# Fitting a minibinder to an MBL fold metallo-hydrolase

The surface this binder covers is a patchwork of hydrophobic side chains, exposed backbone and scattered charges, mostly on loops and short stretches of helix. It belongs to an MBL fold metallo-hydrolase from Deferribacterales, and a 68-residue minibinder meets it with both strands and loops.

The target sequence: MKLEHMVVRPLFVNCFFLSDDEGNLVIFDPGGDADLIINKIETENLKPKMILNTHGHFDHIGAVSELKEKYNIPFYIHKDDEFLLGQSRNHAALFGAEPAPVPTADRYVKDGDEIEFGGGKIKVLHTPGHTPGGVCYFIERVNAVITGDTLFCEGVGRSDFPYADHSQLIEGIAHKLLTLDDSVTVHPGHEEFSTIGWEKNNNPYLKRL

The starting binder: SRYLYITVVRAEKDENGNPQWEIYLYRLDKRTGEVELVSAFILSEPPDRFPDLKPGETSYLAFTANQV

Predicted complex (target, then binder):
């Protein structure tokens, strides 16, 4: 089982690829560059099975519609972020990003869900606060947690949107993420990777915990 | 944050005299000072944040990735 990433435009989101020994593939947060993602899949003979999103913001969903259509695979988000999908084109334009087709959620994830893949499990951790439906994906087999825009290297997600809640975000990080093993690698939606142990000791937003 | 993003909106007219808005997104790497044009496209309706731009006028928005 292997976890890889590609940094995709327009806002340089980390798109993740989890593959098993048979080339079955889970795609996380395909935020853009659908052509580059498709090229990776085709040249490596990967077999996409599903798209799992951490949240519904425009910069994390930009390639979803194209990948769903090309590979006939389901797209999952938390139900509480479904409203963001319809807002994504206007939101993209406000930040100067070319709007992408609005994807339709095919299925939902919720806190505590376990998705079978490659002889292991993808565990869903609901961590609302940046968005109402923000989730992290914990993958024990690769000792990694995909945190989207919940937890960054020495940062946390923005929580000043009308639908956001900073206290909720911090509480979710404390209870759902900081309780993981210190060696677990943090794979955020943007920029550098870290570990749970590093964030416990060095994240200024977590000092009161 | 390492990167600063800058949206530039320029109000113009198309070849038929109809209003259009040119939208540019730049990324500045704060460590190197390098600037990259990331996205460029045209709208036939004004973006919500810039409703009052007149032809020839320019406006901008600066943000970091954690503000999206």
């Amino acid at each position: 089982m292997k976890l890889e990433h590609m940094v995709v435009r327009p806002l340089f989101v980390n798109c993740f690829f989890l593959s098993d020994d048979e080339g079955n593939l889970v795609i996380f947060d395909p935020g853009g560059d659908a052509d580059l993602i498709i090229n990776k899949i085709e040249t490596e003979n990967l077999k996409p099975k599903m798209i799992l999103n951490t949240h519904g913001h425009f910069d994390h969903i930009g390639a979803v519609s194209e990948l769903k259509e090309k590979y006939n695979i389901p797209f999952y988000i938390h139900k509480d972020d479904e409203f963001l999908l319809g807002q994504s084109r206007n939101h993209a334009a406000l930040f100067g990003a070319e709007p992408a087709p609005v994807p339709t959620a095919d299925r939902y994830v919720k806190d505590g869900d376990e998705i079978e893949f490659g002889g292991g499990k993808i565990k869903v951790l609901h961590t609302p606060g940046h968005t109402p439906g923000g989730v992290c994906y914990f993958i024990e087999r690769v000792n990694a947690v995909i945190t989207g825009d919940t937890l960054f290297c020495e940062g946390v997600g923005r929580s000043d949107f009308p639908y956001a809640d900073h206290s909720q975000l911090i509480e979710g990080i404390a209870h759902k993420l900081l309780t993981l093993d210190d060696s677990v690698t943090v794979h955020p939606g943007h920029e550098e990777f870290s570990t749970i142990g590093w964030e416990k000791n060095n994240n200024p937003y977590l000092k009161r915990l | 944050s390492r990167y600063l993003y800058i949206t530039v909106v320029r109000a113009e007219k198309d070849e038929n005299g109809n209003p259009q808005w040119e939208i540019y997104l730049y990324r500045l790497d704060k460590r190197t000072g390098e600037v990259e044009l990331v996205s460029a496209f045209i709208l036939s309706e004004p973006p919500d944040r810039f409703p009052d731009l007149k032809p020839g006028e320019t406006s901008y928005l600066a943000f970091t990735a954690n503000q999206v």

All structures and changes in binding here are computed, not measured. Each design makes one edit to the reference, the best binder so far, and is compared with it.

## The strands and the tail

True or false: Leu61Ile is predicted to weaken binding. The binder's Leu61, on strand 4, only grazes target Leu94. False; predicted binding hardly shifts, and the reference stays. Isoleucine makes no lasting contact, so there was probably little to lose.

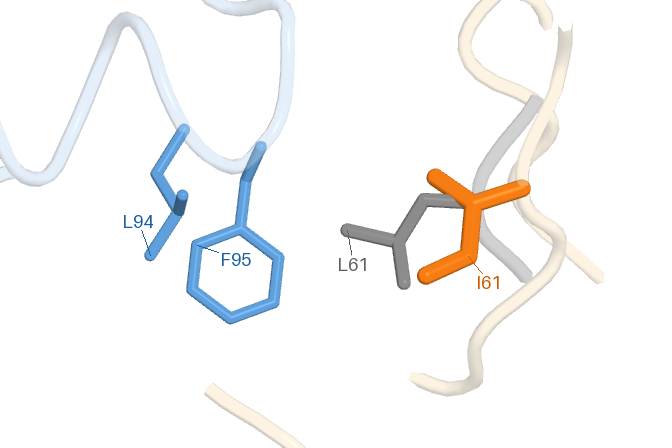
Leu61Ile near target Leu94 and Phe95, with the old side chain gray, the new one orange and the target's residues blue. The close-ups each come from a single predicted structure, whose polar contacts are dashed; the text counts only contacts that most of the models share.

Does Phe41Lys reduce the predicted affinity? The binder's Phe41, on strand 3, lies across target Gly96, Ala97, Glu98 and Pro99. Yes, sharply. The binder no longer finds a reliable modelled position. A flexible, charged chain is probably a poor cover for this stretch of backbone and small side chains, even with Glu98 nearby.

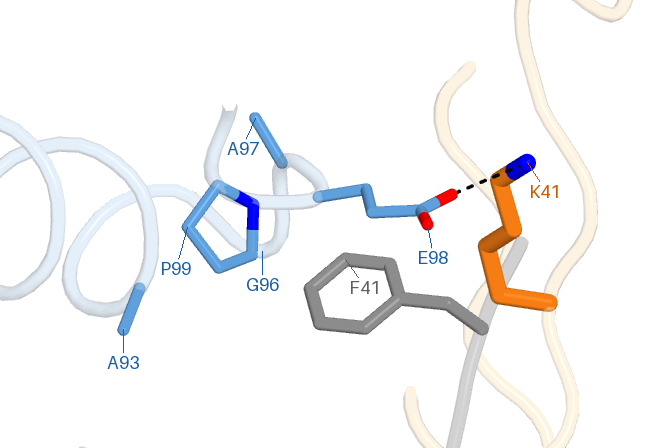
Phe41Lys beside target Ala93 and Gly96 through Pro99.

Is Val68Ile expected to increase affinity? Val68 ends the binder, nestled against target Leu11, Phe58 and Phe95. No; little change is expected. Isoleucine keeps Leu11 and Phe58 but leaves Phe95, and binder Ser1 loses its hydrogen bond to target Glu191. This hydrophobic spot seems to accept either residue.

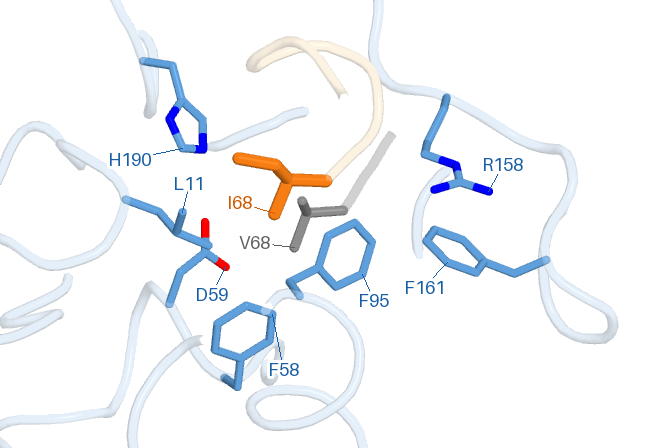
Val68Ile among target residues including Leu11, Phe58 and Phe95.

True or false: Phe41Leu, which removes the ring lying over target Gly96 through Pro99, gives a weaker predicted binder. True. Leucine reaches the same residues, though binder Thr7 slips off target Gly96. A branched side chain may cover this loop less snugly than a flat ring.

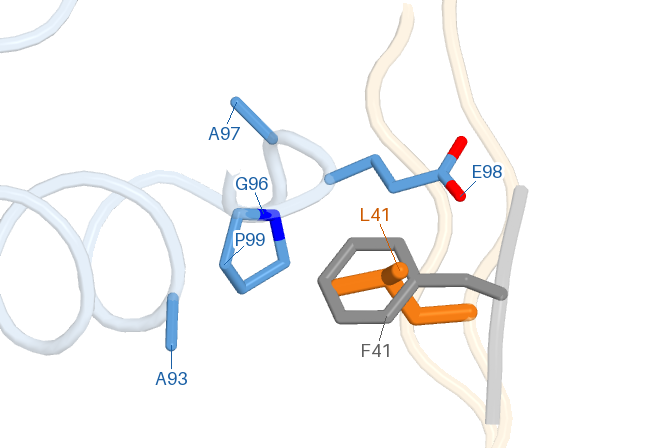
Phe41Leu against target Gly96 through Pro99, with Ala93 nearby.

Does Tyr3Arg lower the modelled affinity? The binder's Tyr3, on strand 1, has no persistent contact with the target. Yes, it does. Arginine has none either, so the contacts leave this loss unexplained.

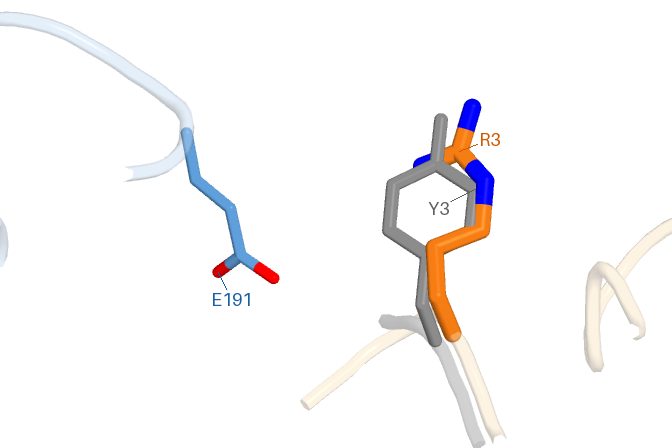
Tyr3Arg with target Glu191.

## Around the target's Ala93 to Pro99 stretch

Is Pro51Glu expected to raise affinity? Pro51 sits in a binder loop, clear of the target. Yes, an increase is expected, and this design becomes the reference. Glu51 also stays clear, but binder Pro47 now rests against target Ala93. Removing proline's backbone constraint may let the loop settle closer.

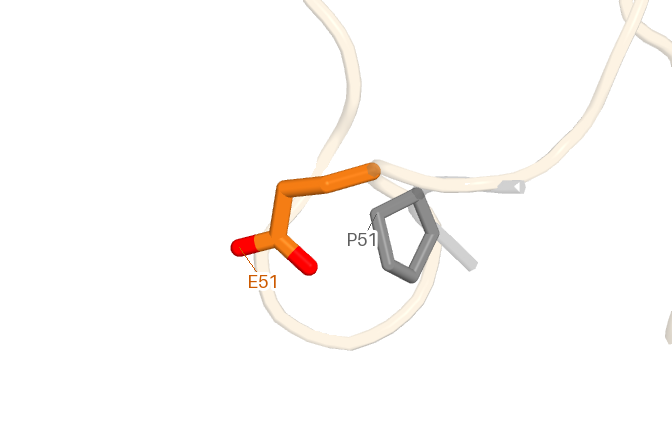
Pro51Glu, with no target residue close enough to draw.

True or false: Phe41His, putting a smaller, polar ring over target Gly96 through Pro99, weakens predicted binding. True, and by a lot. Histidine holds only Ala97 and Glu98, and a backbone hydrogen bond from binder Val68 to target His57 disappears. Being aromatic is apparently not enough; size and hydrophobicity seem to matter too.

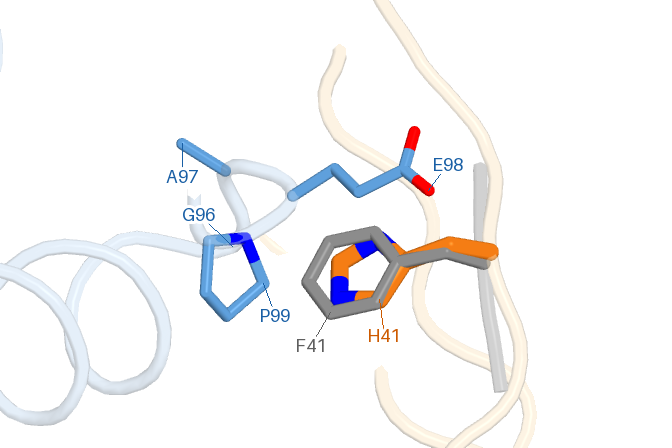
Phe41His beside target Gly96 through Pro99.

Does Phe41Trp, enlarging the ring over that same stretch, reduce the computed affinity? Yes, greatly. Tryptophan keeps the old contacts, adds target Ala93 and hydrogen-bonds to the Gly96 backbone, while binder Pro47 loses Ala93. The larger ring may crowd its neighbors, so extra contacts need not mean a better fit.

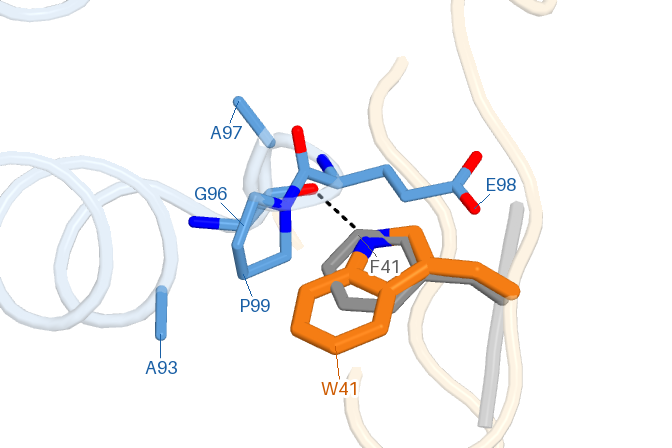
Phe41Trp with target Ala93 and Gly96 through Pro99.

Is Leu25Phe expected to strengthen binding? The binder's Leu25, on strand 2, touches target Gly96. No; a decrease is expected. Phenylalanine reaches target Pro10, Leu11 and Phe95 as well, but its neighbors rearrange. Binder Tyr5 no longer rests against Leu11, Thr7 moves its hydrogen bond and packing from Phe95 to Leu94, and Val38 picks up Arg9. The ring seems to disturb a fit that suited leucine.

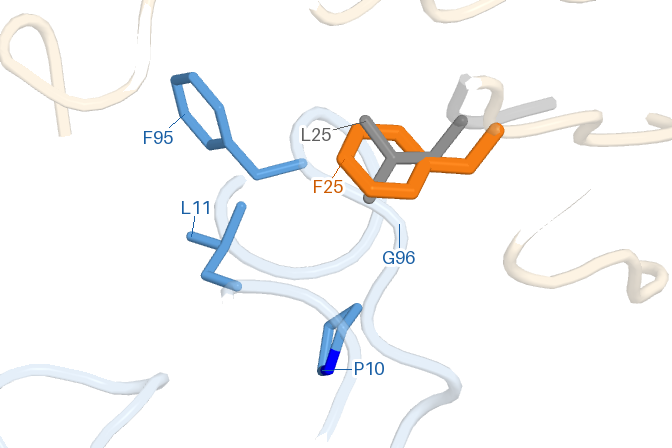
Leu25Phe among target Pro10, Leu11, Phe95 and Gly96.

## The binder's loops and the target's charges

True or false: Gln67Arg is predicted to make a weaker binder. The binder's Gln67 hydrogen-bonds through its backbone to target Arg158. False; predicted binding stays about level. Arginine keeps that bond and forms a salt bridge with target Asp160, but also presses against the positive Arg158. Attraction and repulsion may cancel.

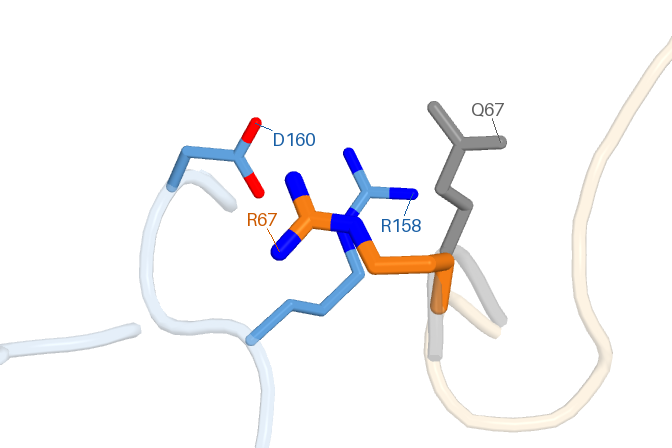
Gln67Arg near target Arg158 and Asp160.

Does Asn66Arg reduce the predicted affinity? The binder's Asn66, in the tail, just brushes target Arg158. No, it raises it, and this design is the new reference, with Glu51 retained. Arginine lies against target Phe152, hydrogen-bonds to the Cys153 backbone and forms a salt bridge with Glu191. Its long chain and positive tip appear to suit a site with both an aromatic ring and an acid.

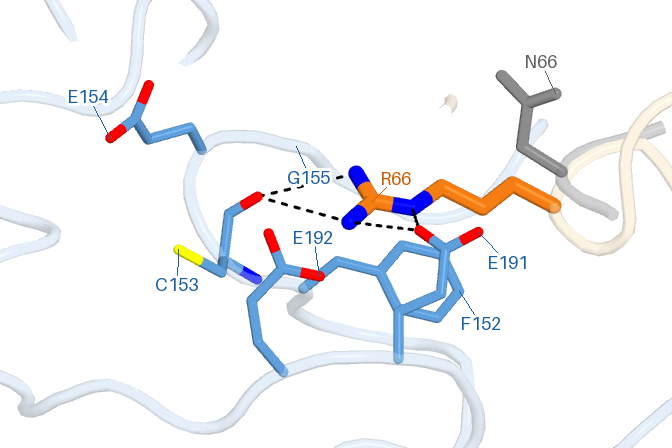
Asn66Arg among target residues including Phe152, Cys153 and Glu191.

Is Ser44Pro expected to increase affinity? Ser44 lies in a binder loop, with no regular target contact. No; essentially no change is expected, and the reference stands. Proline also stays off the target and seems tolerated, although the backbone hydrogen bond from binder Val68 to target His57 drops out.

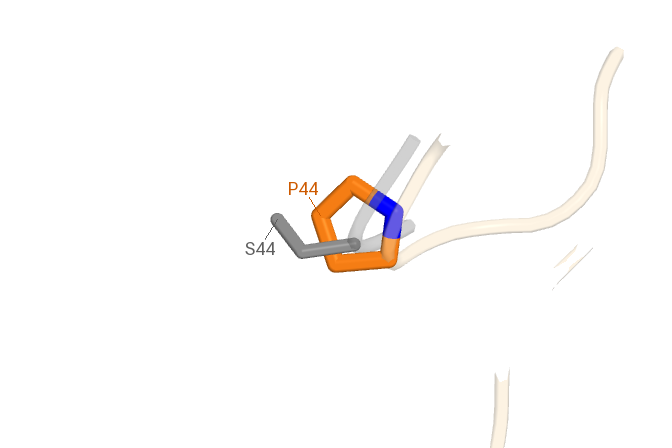
Ser44Pro, with no target residue within drawing range.

## Where the sheet meets Ala93 and Gly96

True or false: Phe41Met, swapping the ring over target Gly96 through Pro99 for a flexible chain, weakens modelled binding. True. Methionine keeps those contacts and adds target Ala93. Like leucine, it costs less than lysine, histidine or tryptophan, suggesting that a medium-sized hydrophobic group can partly stand in for phenylalanine.

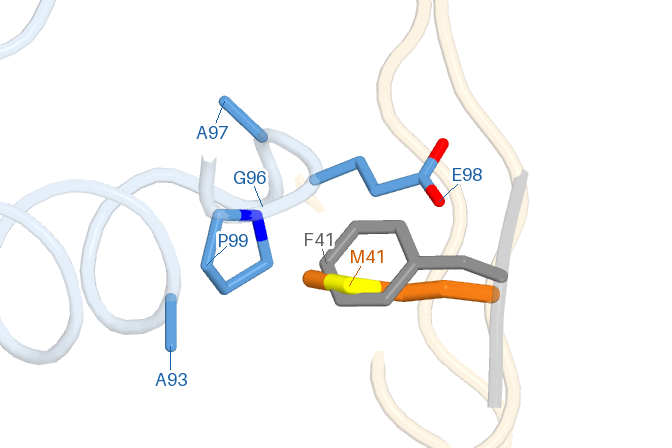
Phe41Met against target Ala93 and Gly96 through Pro99.

Does Ile23Gln lower the predicted affinity? The binder's Ile23, on strand 2, sits against target Gly96. Yes, it lowers it. Glutamine trades that contact for a hydrogen bond to the target's Ala93 backbone, which probably cannot repay the lost hydrophobic cover.

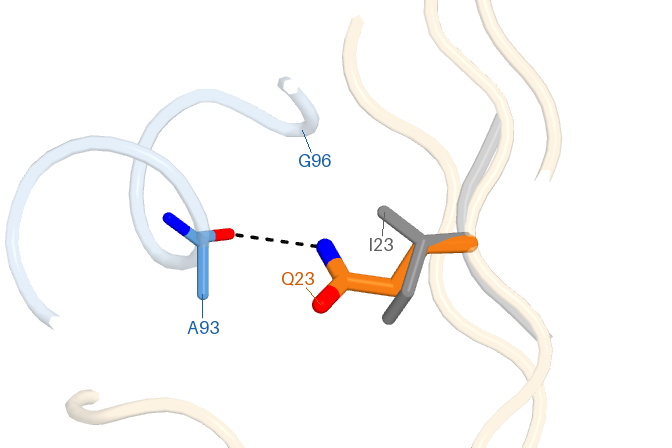
Ile23Gln near target Ala93 and Gly96.

Is Leu43Arg expected to improve affinity? The binder's Leu43, on strand 3, skims target Ala93. No; about the same affinity is expected, so leucine stays. Arginine leans more firmly on Ala93 but forms no salt bridge, so its charge seems to add little.

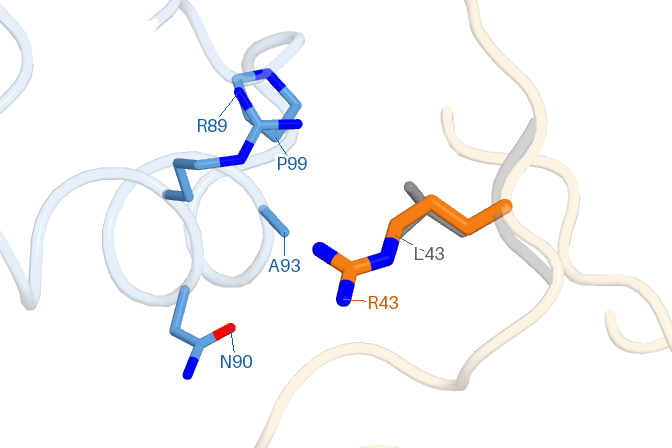
Leu43Arg near target Arg89, Asn90, Ala93 and Pro99.

## The tail and strand 2

True or false: Arg66Pro gives a weaker predicted binder. The binder's Arg66 engages target Phe152, Cys153 and Glu191. True. Proline gives these up and touches target Leu11 and His190 instead. Binder Ser39 gains a hydrogen bond to the Gly96 backbone, but binder Ala65, Gln67 and Val68 lose their contacts with His190, Arg158 and Leu11, respectively. Proline likely reshapes the tail as well as removing the charge.

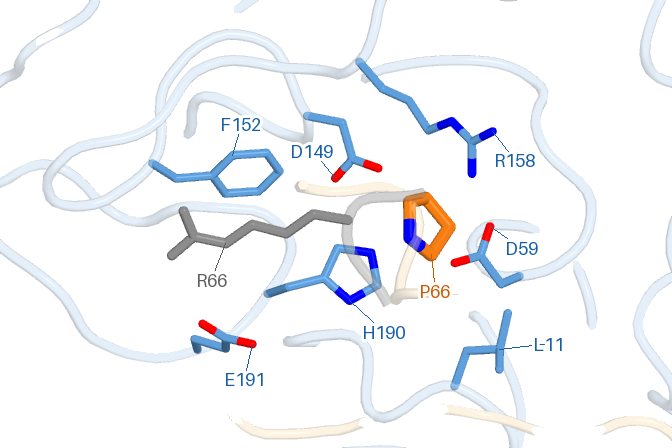
Arg66Pro among target residues including Leu11, Phe152, His190 and Glu191.

Does Leu25Ile reduce the computed affinity? The binder's Leu25 still rests against target Gly96. Yes, severely. Isoleucine shifts to target Ala97, while binder Val38 loses target Pro10 and binder Phe41 loses Pro99. Branching closer to the backbone may nudge the sheet out of place. Together with the phenylalanine result, this suggests that leucine's exact shape matters.

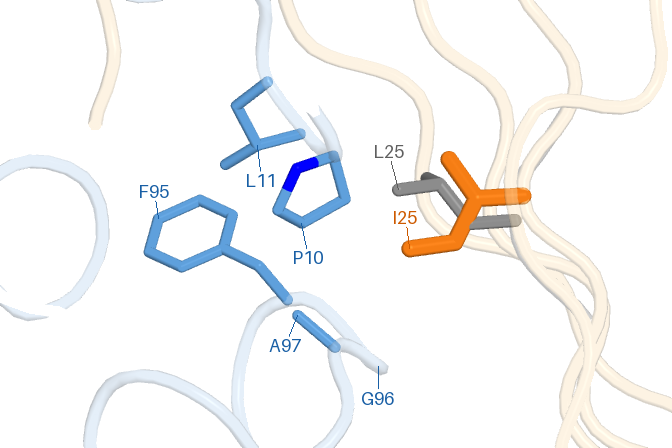
Leu25Ile near target Pro10, Leu11 and Phe95 through Ala97.

## What this surface asks of a binder

The best design carries Pro51Glu + Asn66Arg. It has a confidently modelled interface and is predicted to bind far better than the starting binder.

Its sequence: SRYLYITVVRAEKDENGNPQWEIYLYRLDKRTGEVELVSAFILSEPPDRFEDLKPGETSYLAFTARQV

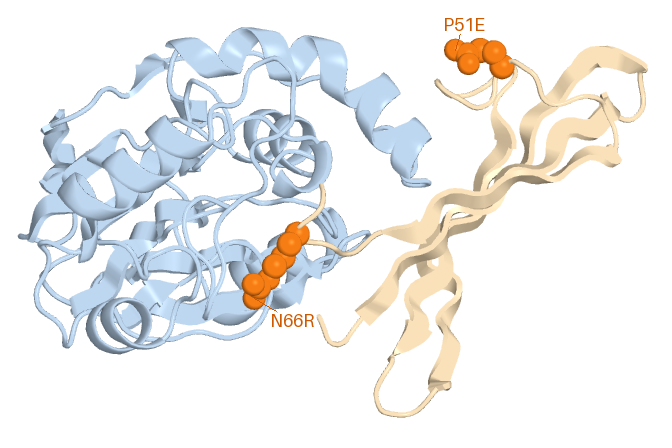
The final complex, with the target pale blue, the binder pale orange and the changed side chains as orange spheres.

The predictions favor closely fitted hydrophobic cover over the target's Gly96 to Pro99 loop: phenylalanine at binder position 41, leucine at 25 and isoleucine at 23. In the tail, they favor arginine at 66, reaching target Phe152, Cys153 and Glu191, and accept valine or isoleucine at 68, against Leu11 and Phe58. Without direct target contact, glutamate is preferred to proline at 51, and tyrosine to arginine at 3.

Binder Tyr5, Thr7, Arg27, Val38 and Phe63 add contacts around target Pro10 through Phe12 and Phe95, while binder Glu36 pairs with target Arg9, though none of these is tested by an edit. Binder positions 43, 44, 61 and 67 tolerate the replacements tried.

The predictions argue against polar side chains at 23 and 41, larger rings or altered branching at 25 and 41, and proline at 66. They favor new contacts that leave the surrounding fit intact.